# Nanobody substitutions against a Bet v I family protein

A glutamate on a loop of the target, a Bet v I/Major latex protein domain-containing protein from asterids, met the starting nanobody with both its side chain and its backbone. All structures and effects described here came from a structure prediction model, and real binding may differ.

Target sequence: MGAITVTEEFTSPISALRLFKALILDADNLIPKIAPQAIKNVEKIEGDGGPGTIKQMNFAEGSEFKYVKHRIDALDKENMSYSYTLIEGDALMNILESISYEIKIESTPEGGTKGKNTSTYNTKPGVEIKEEDIKAGKEKAAGVFKAVEAYLLANPDAYVN

Starting nanobody: QVQLVESGGGLVQAGGSLRLSCAASGSVFSIIRMGWYRQAPGKQREVVATSIGPSIIYYADSVKGRFTISRDNDKNTVDLQMNNLKPEDTADYYCRAIAREDPFGDASYWGQGTQVTVSS

Predicted complex (target, then binder):
């Protein structure tokens, strides 16, 4: 019974504003568009888009998971931070109560982005996990980031306003 | 692509034991998780045991203490030792493997299943 918290830092030549718009604000539309083989769609189940909103991400047929639900915990557009919690779905693998995420990004002097991604894995009673057990999830998150970055590099007019 | 072949099913008396085996071939170097599921007649497929990560194995409550999953990464096999079998363990048993082949999602592969029947 407990939690493990992992923090990862990252950088990108993409401006913080473009990255925030693509990866956070418009991710529900962008991700299914750039990865339809993995993500079918994202639906708003309840809420108005702010804190407390529940969203359901549906995975493509043949994926490990069918869906996940997450709750938006906080969205701060001015400070470019976003927090959400996975509260339901196959990604909890019967060993987790929830996974909470916080991402914060900021501009670099060179015009790019540096950021911090913090994940907290809350286990069910009697379950102990170690950092080595979440490595596959961290690698997937890095892959998603790289794919969004690649899209933005290939589409210099996307998310510029 | 990953191909999975199960073996070891059959008819057994209540209280008996069976050992199921699953061998993976194809893109085995990309397999990040393996596990066993089952589906009884008229029921939804449910997880039995999963090797989730290097230090975590999950067992369904109904099989804890009776079933043991083991994985051999060198042979790319996953076995399920089933002891003290009960009639309610009767089901088709399926091997599942998760392969990292997509940056946005991991692919799920299933075997064709092996039937276990536990008579009272």
């Amino acid at each position: 019974m407990g939690a493990i918290t992992v923090t990862e830092e990252f950088t990108s030549p993409i401006s913080a504003l473009r990255l925030f718009k693509a990866l956070i604000l418009d991710a529900d539309n962008l991700i299914p568009k750039i990865a339809p083989q993995a993500i079918k769609n994202v639906e708003k189940i309840e809420g108005d888009g702010g804190p407390g909103t529940i969203k359901q991400m549906n995975f493509a047929e043949g994926s490990e998971f069918k869906y996940v639900k997450h709750r938006i915990d906080a969205l701060d557009k001015e400070n470019m931070s976003y927090s959400y919690t996975l509260i339901e779905g196959d990604a909890l693998m019967n060993i987790l109560e929830s996974i909470s995420y916080e991402i914060k990004i900021e501009s670099t002097p060179e015009g790019g982005t540096k950021g911090k991604n913090t994940s907290t894995y809350n286990t069910k009673p009697g379950v102990e996990i170690k950092e080595e057990d979440i490595k596959a999830g961290k690698e997937k998150a890095a892959g998603v980031f790289k794919a969004v970055e690649a899209y933005l590099l290939a589409n210099p007019d996307a998310y510029v306003n | 692509q990953v191909q999975l072949v199960e073996s070891g099913g059959g008819l057994v008396q209540a209280g008996g034991s069976l050992r199921l085996s699953c061998a993976a071939s194809g893109s085995v170097f990309s397999i990040i998780r393996m596990g066993w599921y089952r589906q009884a007649p008229g029921k939804q497929r449910e997880v039995v045991a999963t090797s989730i990560g290097p230090s975590i194995i999950y067992y369904a409550d109904s099989v804890k203490g009776r079933f043991t999953i083991s994985r051999d990464n060198d042979k790319n096999t996953v076995d399920l030792q089933m002891n003290n079998l009960k009639p309610e363990d009767t089901a088709d048993y399926y091997c599942r493997a998760i392969a990292r082949e997509d940056p946005f999602g991991d692919a799920s592969y299933w075997g064709q299943g092996t039937q276990v029947t536990v008579s009272s």

That glutamate, target Glu64, lay against the nanobody's CDR1 and CDR3 loops. CDR3 also reached a hydrophobic patch around target Ile34 and Val144, while CDR2 covered target Ile95, Ile129 and Asp133. Each nanobody variant was made from the best design so far and compared with it, and only improvements were carried forward.

## 1. p.Arg33Tyr

In CDR1, p.Arg33Tyr was predicted to diminish binding sharply. The arginine had formed a salt bridge with target Glu64 and rested against Met93, whereas the variant could not be placed reliably. Losing the positive charge was a likely cause.

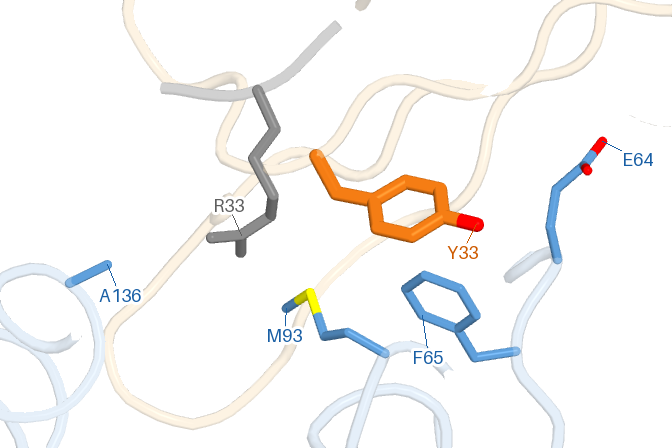
The p.Arg33Tyr site, with the old side chain gray, the new one orange, and target Glu64, Phe65, Met93 and Ala136 blue. Dashes in these pictures mark polar contacts in a single prediction; some don't hold up in repeat predictions, and the text doesn't count them.

## 2. p.Asp106Thr and p.Ser108Asp

The CDR3 pair p.Asp106Thr and p.Ser108Asp was predicted to be very harmful. Binder Asp106 and Ser108 had made backbone hydrogen bonds with target Glu64 and Gly62, respectively, and Asp106 had paired with target Lys140. No dependable complex emerged. The relocated negative charge may have repelled Glu64, but neither substitution was isolated.

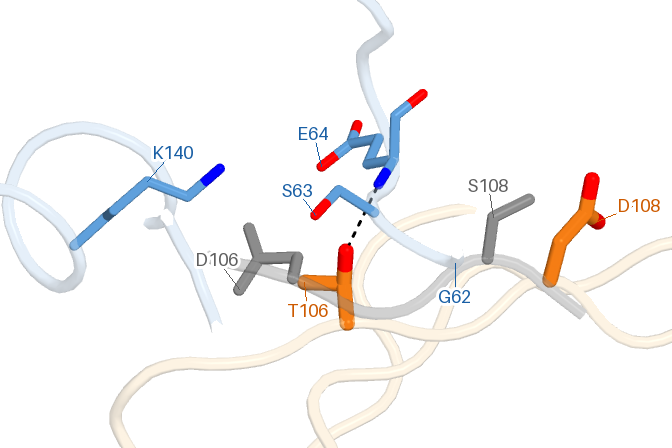
Substitutions p.Asp106Thr and p.Ser108Asp beside target Gly62, Ser63, Glu64 and Lys140.

## 3. p.Ile52Ala and p.Ile98Arg

With p.Ile52Ala in CDR2 and p.Ile98Arg in CDR3, the nanobody was predicted to bind far more weakly. Its Ile52 had nestled against target Met93 and Ile95, and its Ile98 against target Glu64. The binding geometry became uncertain, perhaps because alanine left a gap or arginine crowded the loop.

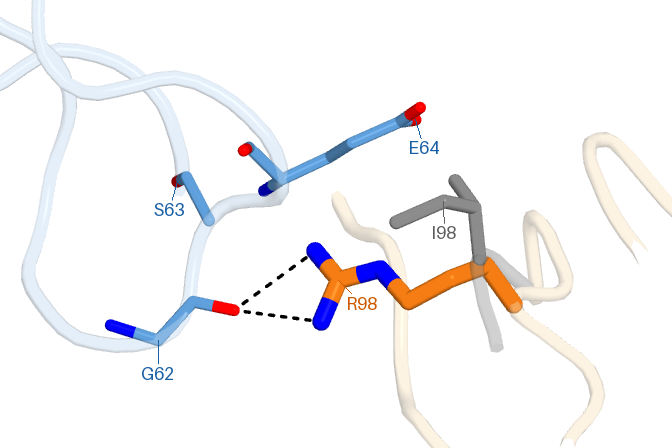
The p.Ile98Arg substitution near target Gly62, Ser63 and Glu64.

## 4. p.Ile52Val and p.Ile98Phe

Combining p.Ile52Val with p.Ile98Phe was predicted to diminish binding severely. Both side chains stayed hydrophobic, yet the fit against target Met93, Ile95 and Glu64 could no longer be established. Shape therefore seemed to matter at one or both positions.

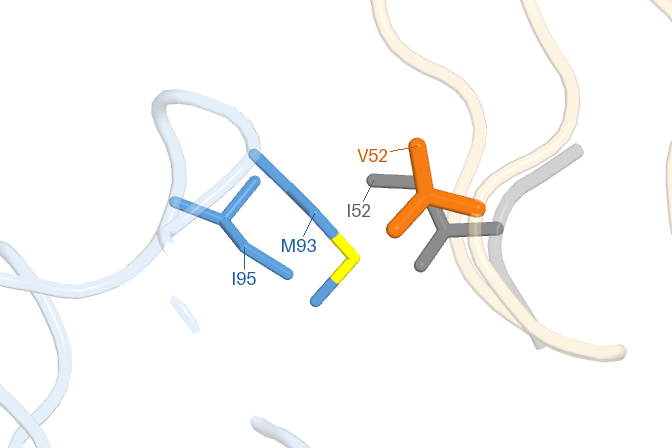
The p.Ile52Val substitution with target Met93 and Ile95.

## 5. p.Ile56Asn

The CDR2 substitution p.Ile56Asn was predicted to be harmful. Isoleucine had lain against target Ile95, Ile129 and Asp133; asparagine instead hydrogen-bonded to the backbone of target Glu128. Binder Ser55 also gained a hydrogen bond to target Glu132, but these polar links apparently did not repay the lost hydrophobic packing.

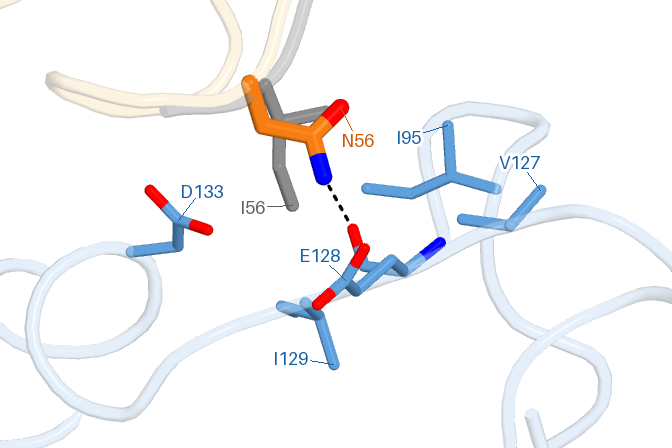
The p.Ile56Asn site among target Ile95, Glu128, Ile129 and Asp133.

## 6. p.Gly53Arg and p.Ile56Thr

A variant carrying p.Gly53Arg and p.Ile56Thr was predicted to bind much more weakly. Binder Gly53 had only grazed target Asp133, and the new contacts were unresolved. Arginine may have strained CDR2, or the smaller, polar threonine may have covered target Ile95 and Ile129 poorly.

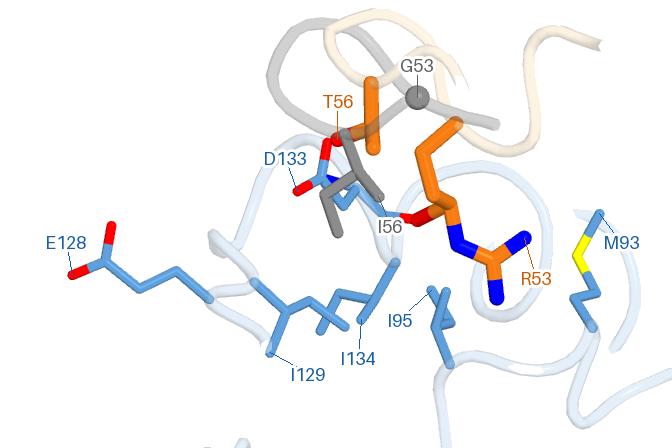
Substitutions p.Gly53Arg and p.Ile56Thr with target Met93, Ile95, Ile129 and Asp133.

## 7. p.Arg33Ser

On its own, p.Arg33Ser was predicted to be highly harmful, and it left the nanobody's placement in doubt. Serine offered neither arginine's charge for target Glu64 nor its reach toward Met93. Together with the tyrosine result, this suggested a need for a long, cationic side chain.

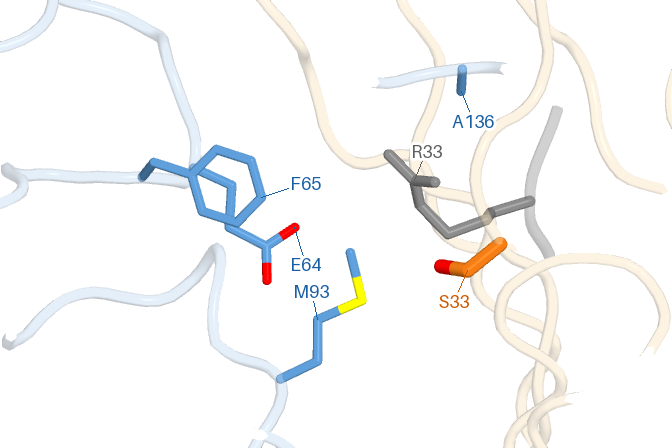
The p.Arg33Ser site with target Glu64, Phe65, Met93 and Ala136.

## 8. p.Asp106Asn

The substitution p.Asp106Asn was predicted to be harmless but brought no gain, so it was not kept. Asparagine preserved the backbone bond with target Glu64 and replaced a close approach of like charges with hydrogen bonding and packing. It also gave up the salt bridge to target Lys140, and these changes may have cancelled. Nearby, binder Arg100 moved its hydrogen bond from the backbone of target Ala136 to that of Glu139.

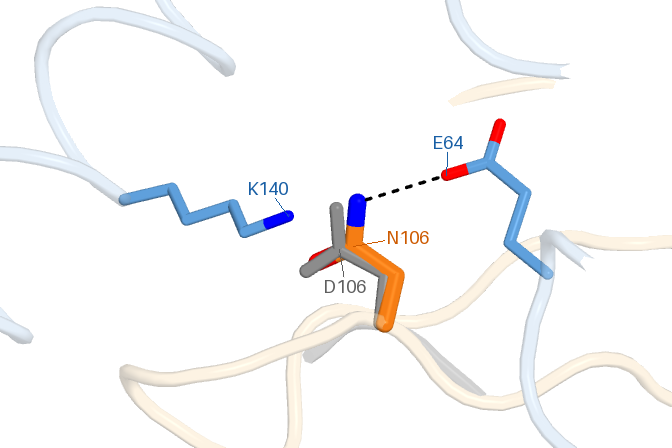
The p.Asp106Asn substitution with target Glu64 and Lys140.

## 9. p.Pro103Val

Predicted binding was essentially unchanged by p.Pro103Val in CDR3, and proline stayed. Valine sat against target Gly143 just as proline had, suggesting that a compact nonpolar side chain sufficed without the ring.

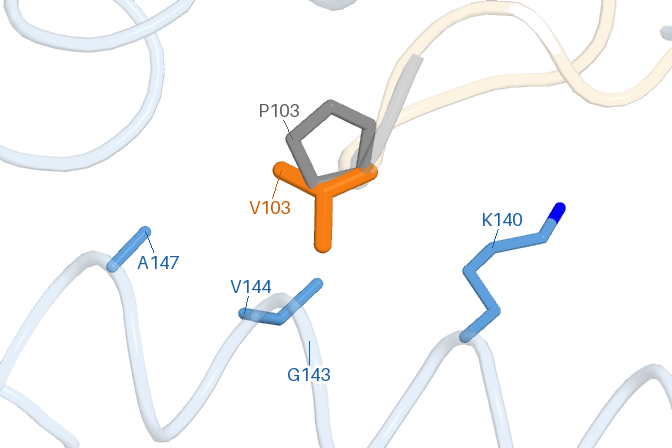
The p.Pro103Val site beside target Lys140, Gly143, Val144 and Ala147.

## 10. p.Ser55Ala and p.Ser108Gly

Together, p.Ser55Ala and p.Ser108Gly were predicted to diminish binding greatly, and no trustworthy arrangement was found. Alanine removed the hydroxyl through which binder Ser55 had bonded to target Asp133, while glycine may have loosened the backbone facing target Gly62. Their effects could not be separated.

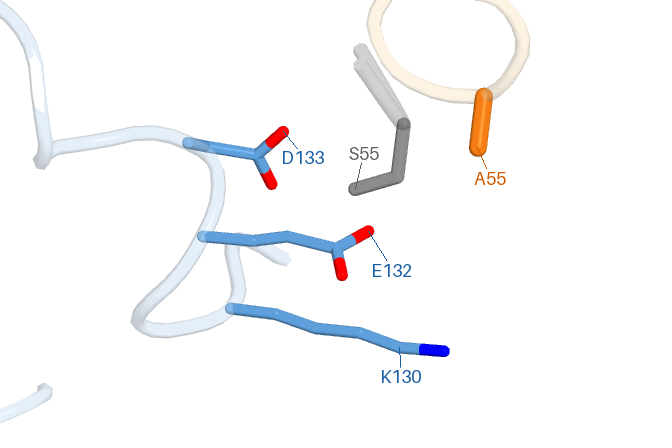
The p.Ser55Ala substitution, overlaid on the earlier design's pose, near target Lys130, Glu132 and Asp133.

## 11. p.Arg96Asn

At the base of CDR3, p.Arg96Asn was predicted to be very harmful. Arginine had hydrogen-bonded to the backbone of target Glu64; asparagine, probably too short, made no lasting target contact. Binder Tyr58 also lost its packing against target Ile95.

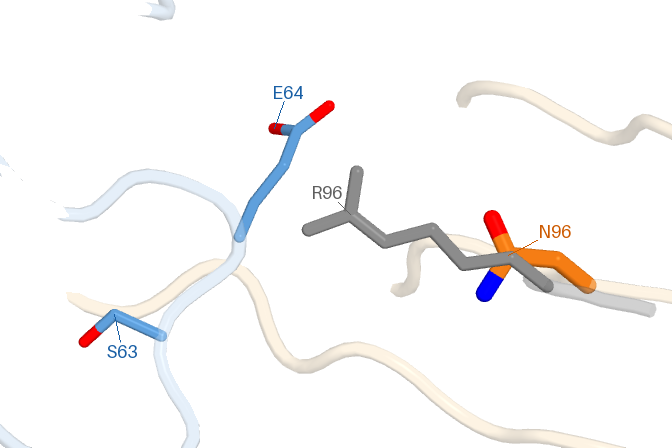
The p.Arg96Asn site with target Ser63 and Glu64.

## 12. p.Ser108Leu

The p.Ser108Leu variant was predicted to bind more weakly. Leucine kept the backbone bond with target Gly62 and added packing against Glu64. However, binder Arg96 lost its bond to that glutamate, and binder Tyr58 lost contact with target Asn94 and Ile95. The extra bulk may have shifted the nanobody.

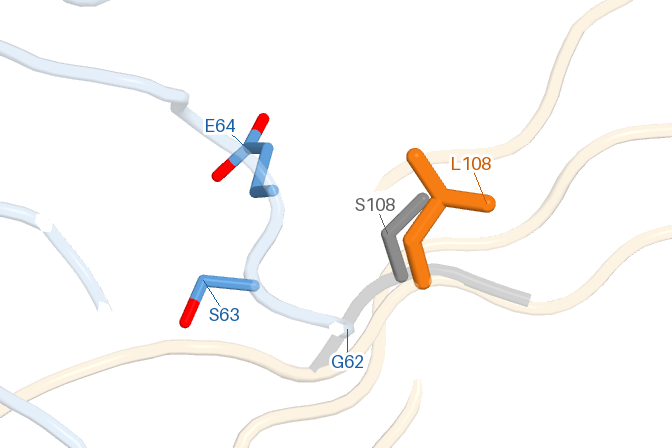
The p.Ser108Leu substitution beside target Gly62, Ser63 and Glu64.

## 13. p.Ile98Trp and p.Phe104Gln

Pairing p.Ile98Trp with p.Phe104Gln was predicted to diminish binding steeply. Binder Phe104 had been cradled by target Ile31, Ile34, Ala35, Val144 and Ala147, and the variant had no well-defined position. Polar glutamine probably suited that patch poorly, although tryptophan could also have crowded target Glu64.

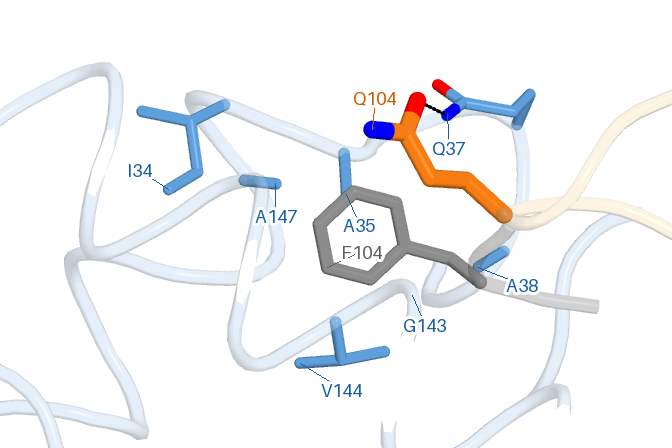
The p.Phe104Gln site among target Ile34, Ala35, Val144 and Ala147.

## 14. p.Ile56Leu

The CDR2 substitution p.Ile56Leu was predicted to boost binding, giving a new best design so far. Leucine touched target Ile95, Ile129 and Asp133, as isoleucine had. Binder Ser55 gained a hydrogen bond to target Glu132, while binder Arg100 approached the like-charged target Lys140. The contacts did not fully explain the gain, since p.Ile56Asn had produced the same Ser55 bond; leucine's branching may simply have fitted better.

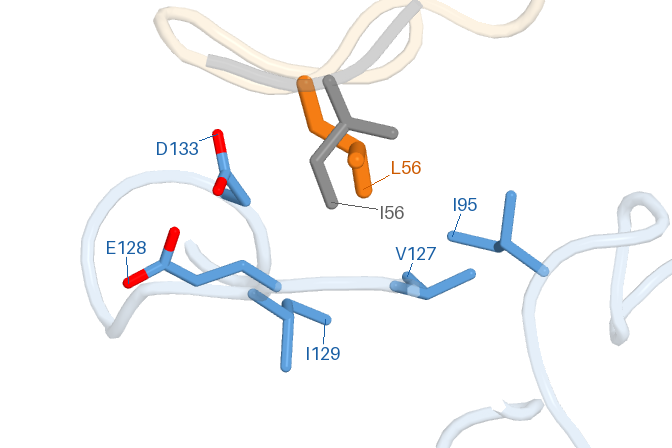
The p.Ile56Leu substitution with target Ile95, Val127, Ile129 and Asp133.

## 15. p.Gly105Leu and p.Ser108Ala

Adding p.Gly105Leu and p.Ser108Ala in CDR3 was predicted to be helpful, and both joined p.Ile56Leu in the best design so far. Where glycine had merely brushed target Ala38 and Lys140, leucine settled against Ala38. Alanine retained the backbone bond with target Gly62. The backbone of binder Phe104 gained a hydrogen bond to target Lys140, though binder Asp102 lost packing against target Gln37. Added nonpolar contact was a plausible benefit, but neither substitution could be credited alone.

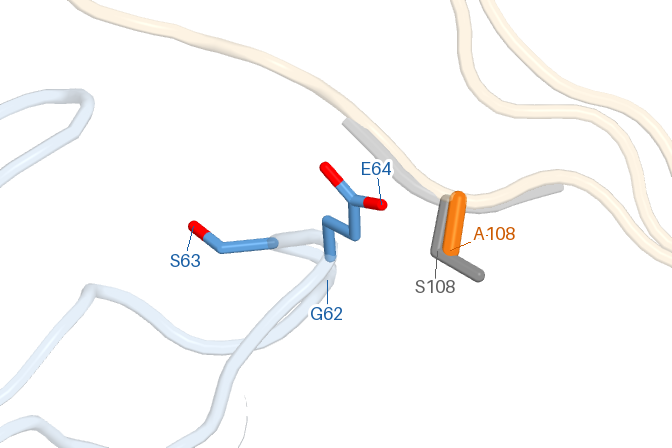
The p.Ser108Ala site near target Gly62, Ser63 and Glu64.

## 16. p.Ser55Arg and p.Phe104Met

With p.Ser55Arg and p.Phe104Met, the design was predicted to bind more weakly. Arginine traded serine's hydrogen bonds to target Glu132 and Asp133 for a salt bridge with Glu132, close to the positive target Lys130. Methionine touched target Ala35, Gly143 and Val144 but missed Ile31, Ile34 and Ala147. Either change might have outweighed a salt bridge gained between binder Arg100 and target Glu139.

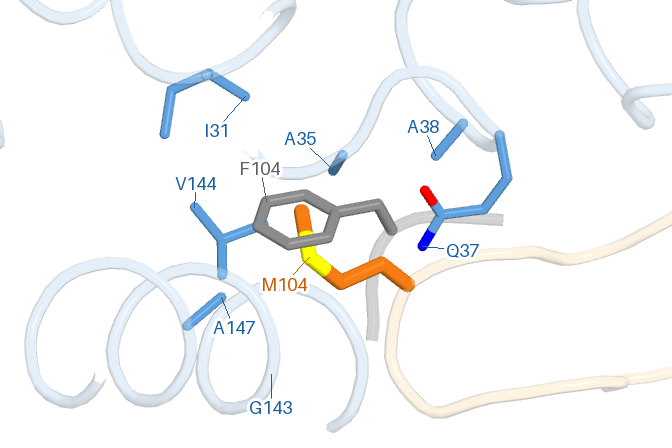
The p.Phe104Met substitution among target Ile31, Ala35, Gly143, Val144 and Ala147.

## 17. p.Arg100Tyr and p.Ala107Lys

The CDR3 substitutions p.Arg100Tyr and p.Ala107Lys were predicted to be severely harmful. Arginine had bonded to the backbone of target Ala136 and leaned on Lys140, while alanine had skimmed the target's Glu64 loop. The modelled complex was too uncertain to show whether losing arginine or accommodating lysine mattered more.

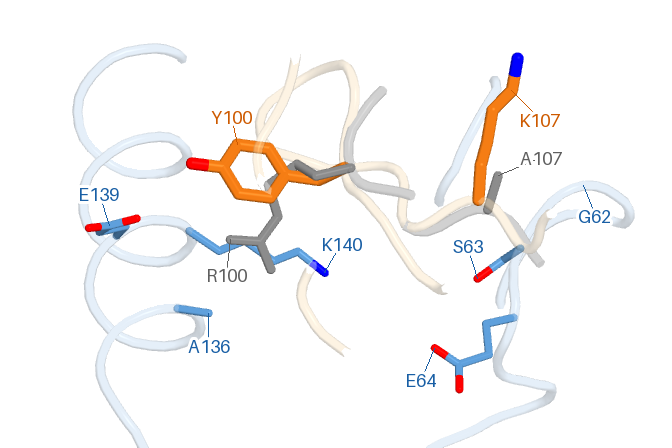
Substitutions p.Arg100Tyr and p.Ala107Lys with target Gly62, Glu64, Ala136, Glu139 and Lys140.

## 18. p.Leu56Met and p.Asp106Glu

Introducing p.Leu56Met with p.Asp106Glu was predicted to diminish binding greatly. Methionine kept leucine's contacts and added target Val127. Glutamate retained the backbone bond with target Glu64 and stayed near its negative charge, but lost the salt bridge to target Lys140, which also lost its bond to binder Phe104. Unlike asparagine earlier, glutamate thus surrendered the attraction without easing the repulsion. That may explain the outcome, though methionine could have contributed.

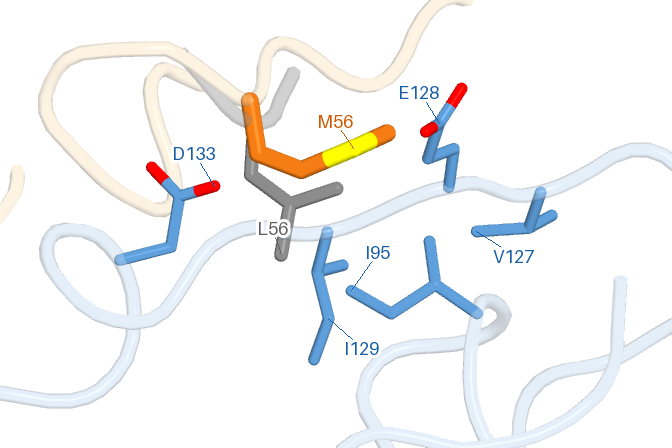
The p.Leu56Met site with target Ile95, Val127, Ile129 and Asp133.

## The overall best design and the target's preferences

The best design carried p.Ile56Leu, p.Gly105Leu and p.Ser108Ala. Its interface was modelled with confidence, and it was predicted to bind far more tightly than the starting nanobody.

Final sequence: QVQLVESGGGLVQAGGSLRLSCAASGSVFSIIRMGWYRQAPGKQREVVATSIGPSLIYYADSVKGRFTISRDNDKNTVDLQMNNLKPEDTADYYCRAIAREDPFLDAAYWGQGTQVTVSS

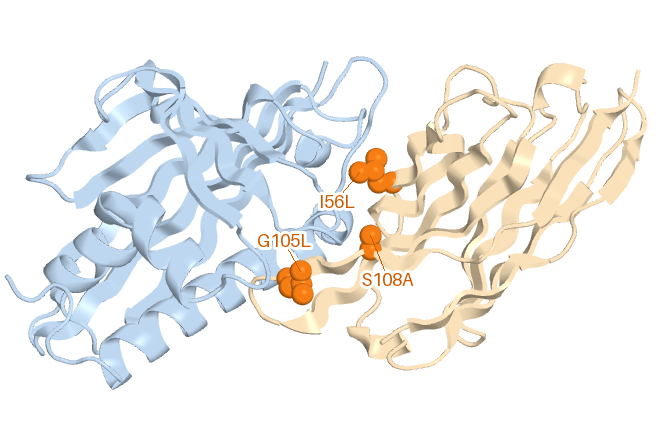
The whole final complex, with the target pale blue, the nanobody pale orange, and its substituted Leu56, Leu105 and Ala108 side chains as orange spheres.

Around target Glu64, the predictions favored arginines at binder positions 33 and 96, one for the carboxylate and one for the backbone. They also favored backbone pairing through aspartate or asparagine at 106 and a small residue such as alanine at 108.

On the target's hydrophobic surfaces, they favored binder Leu56 against Ile95 and Ile129, and accepted proline or valine at binder position 103. Paired substitutions gave less direct support for binder Ile52, Ile98, Phe104 and Leu105 as nonpolar contacts, and for Ser55 and Arg100 as hydrogen-bonding partners of the target helix.

The predictions argued against replacing binder Arg33 or Arg96, making position 56 polar, or adding bulk at 108. Overall, they favored close nonpolar fits that left the polar network around target Glu64 intact.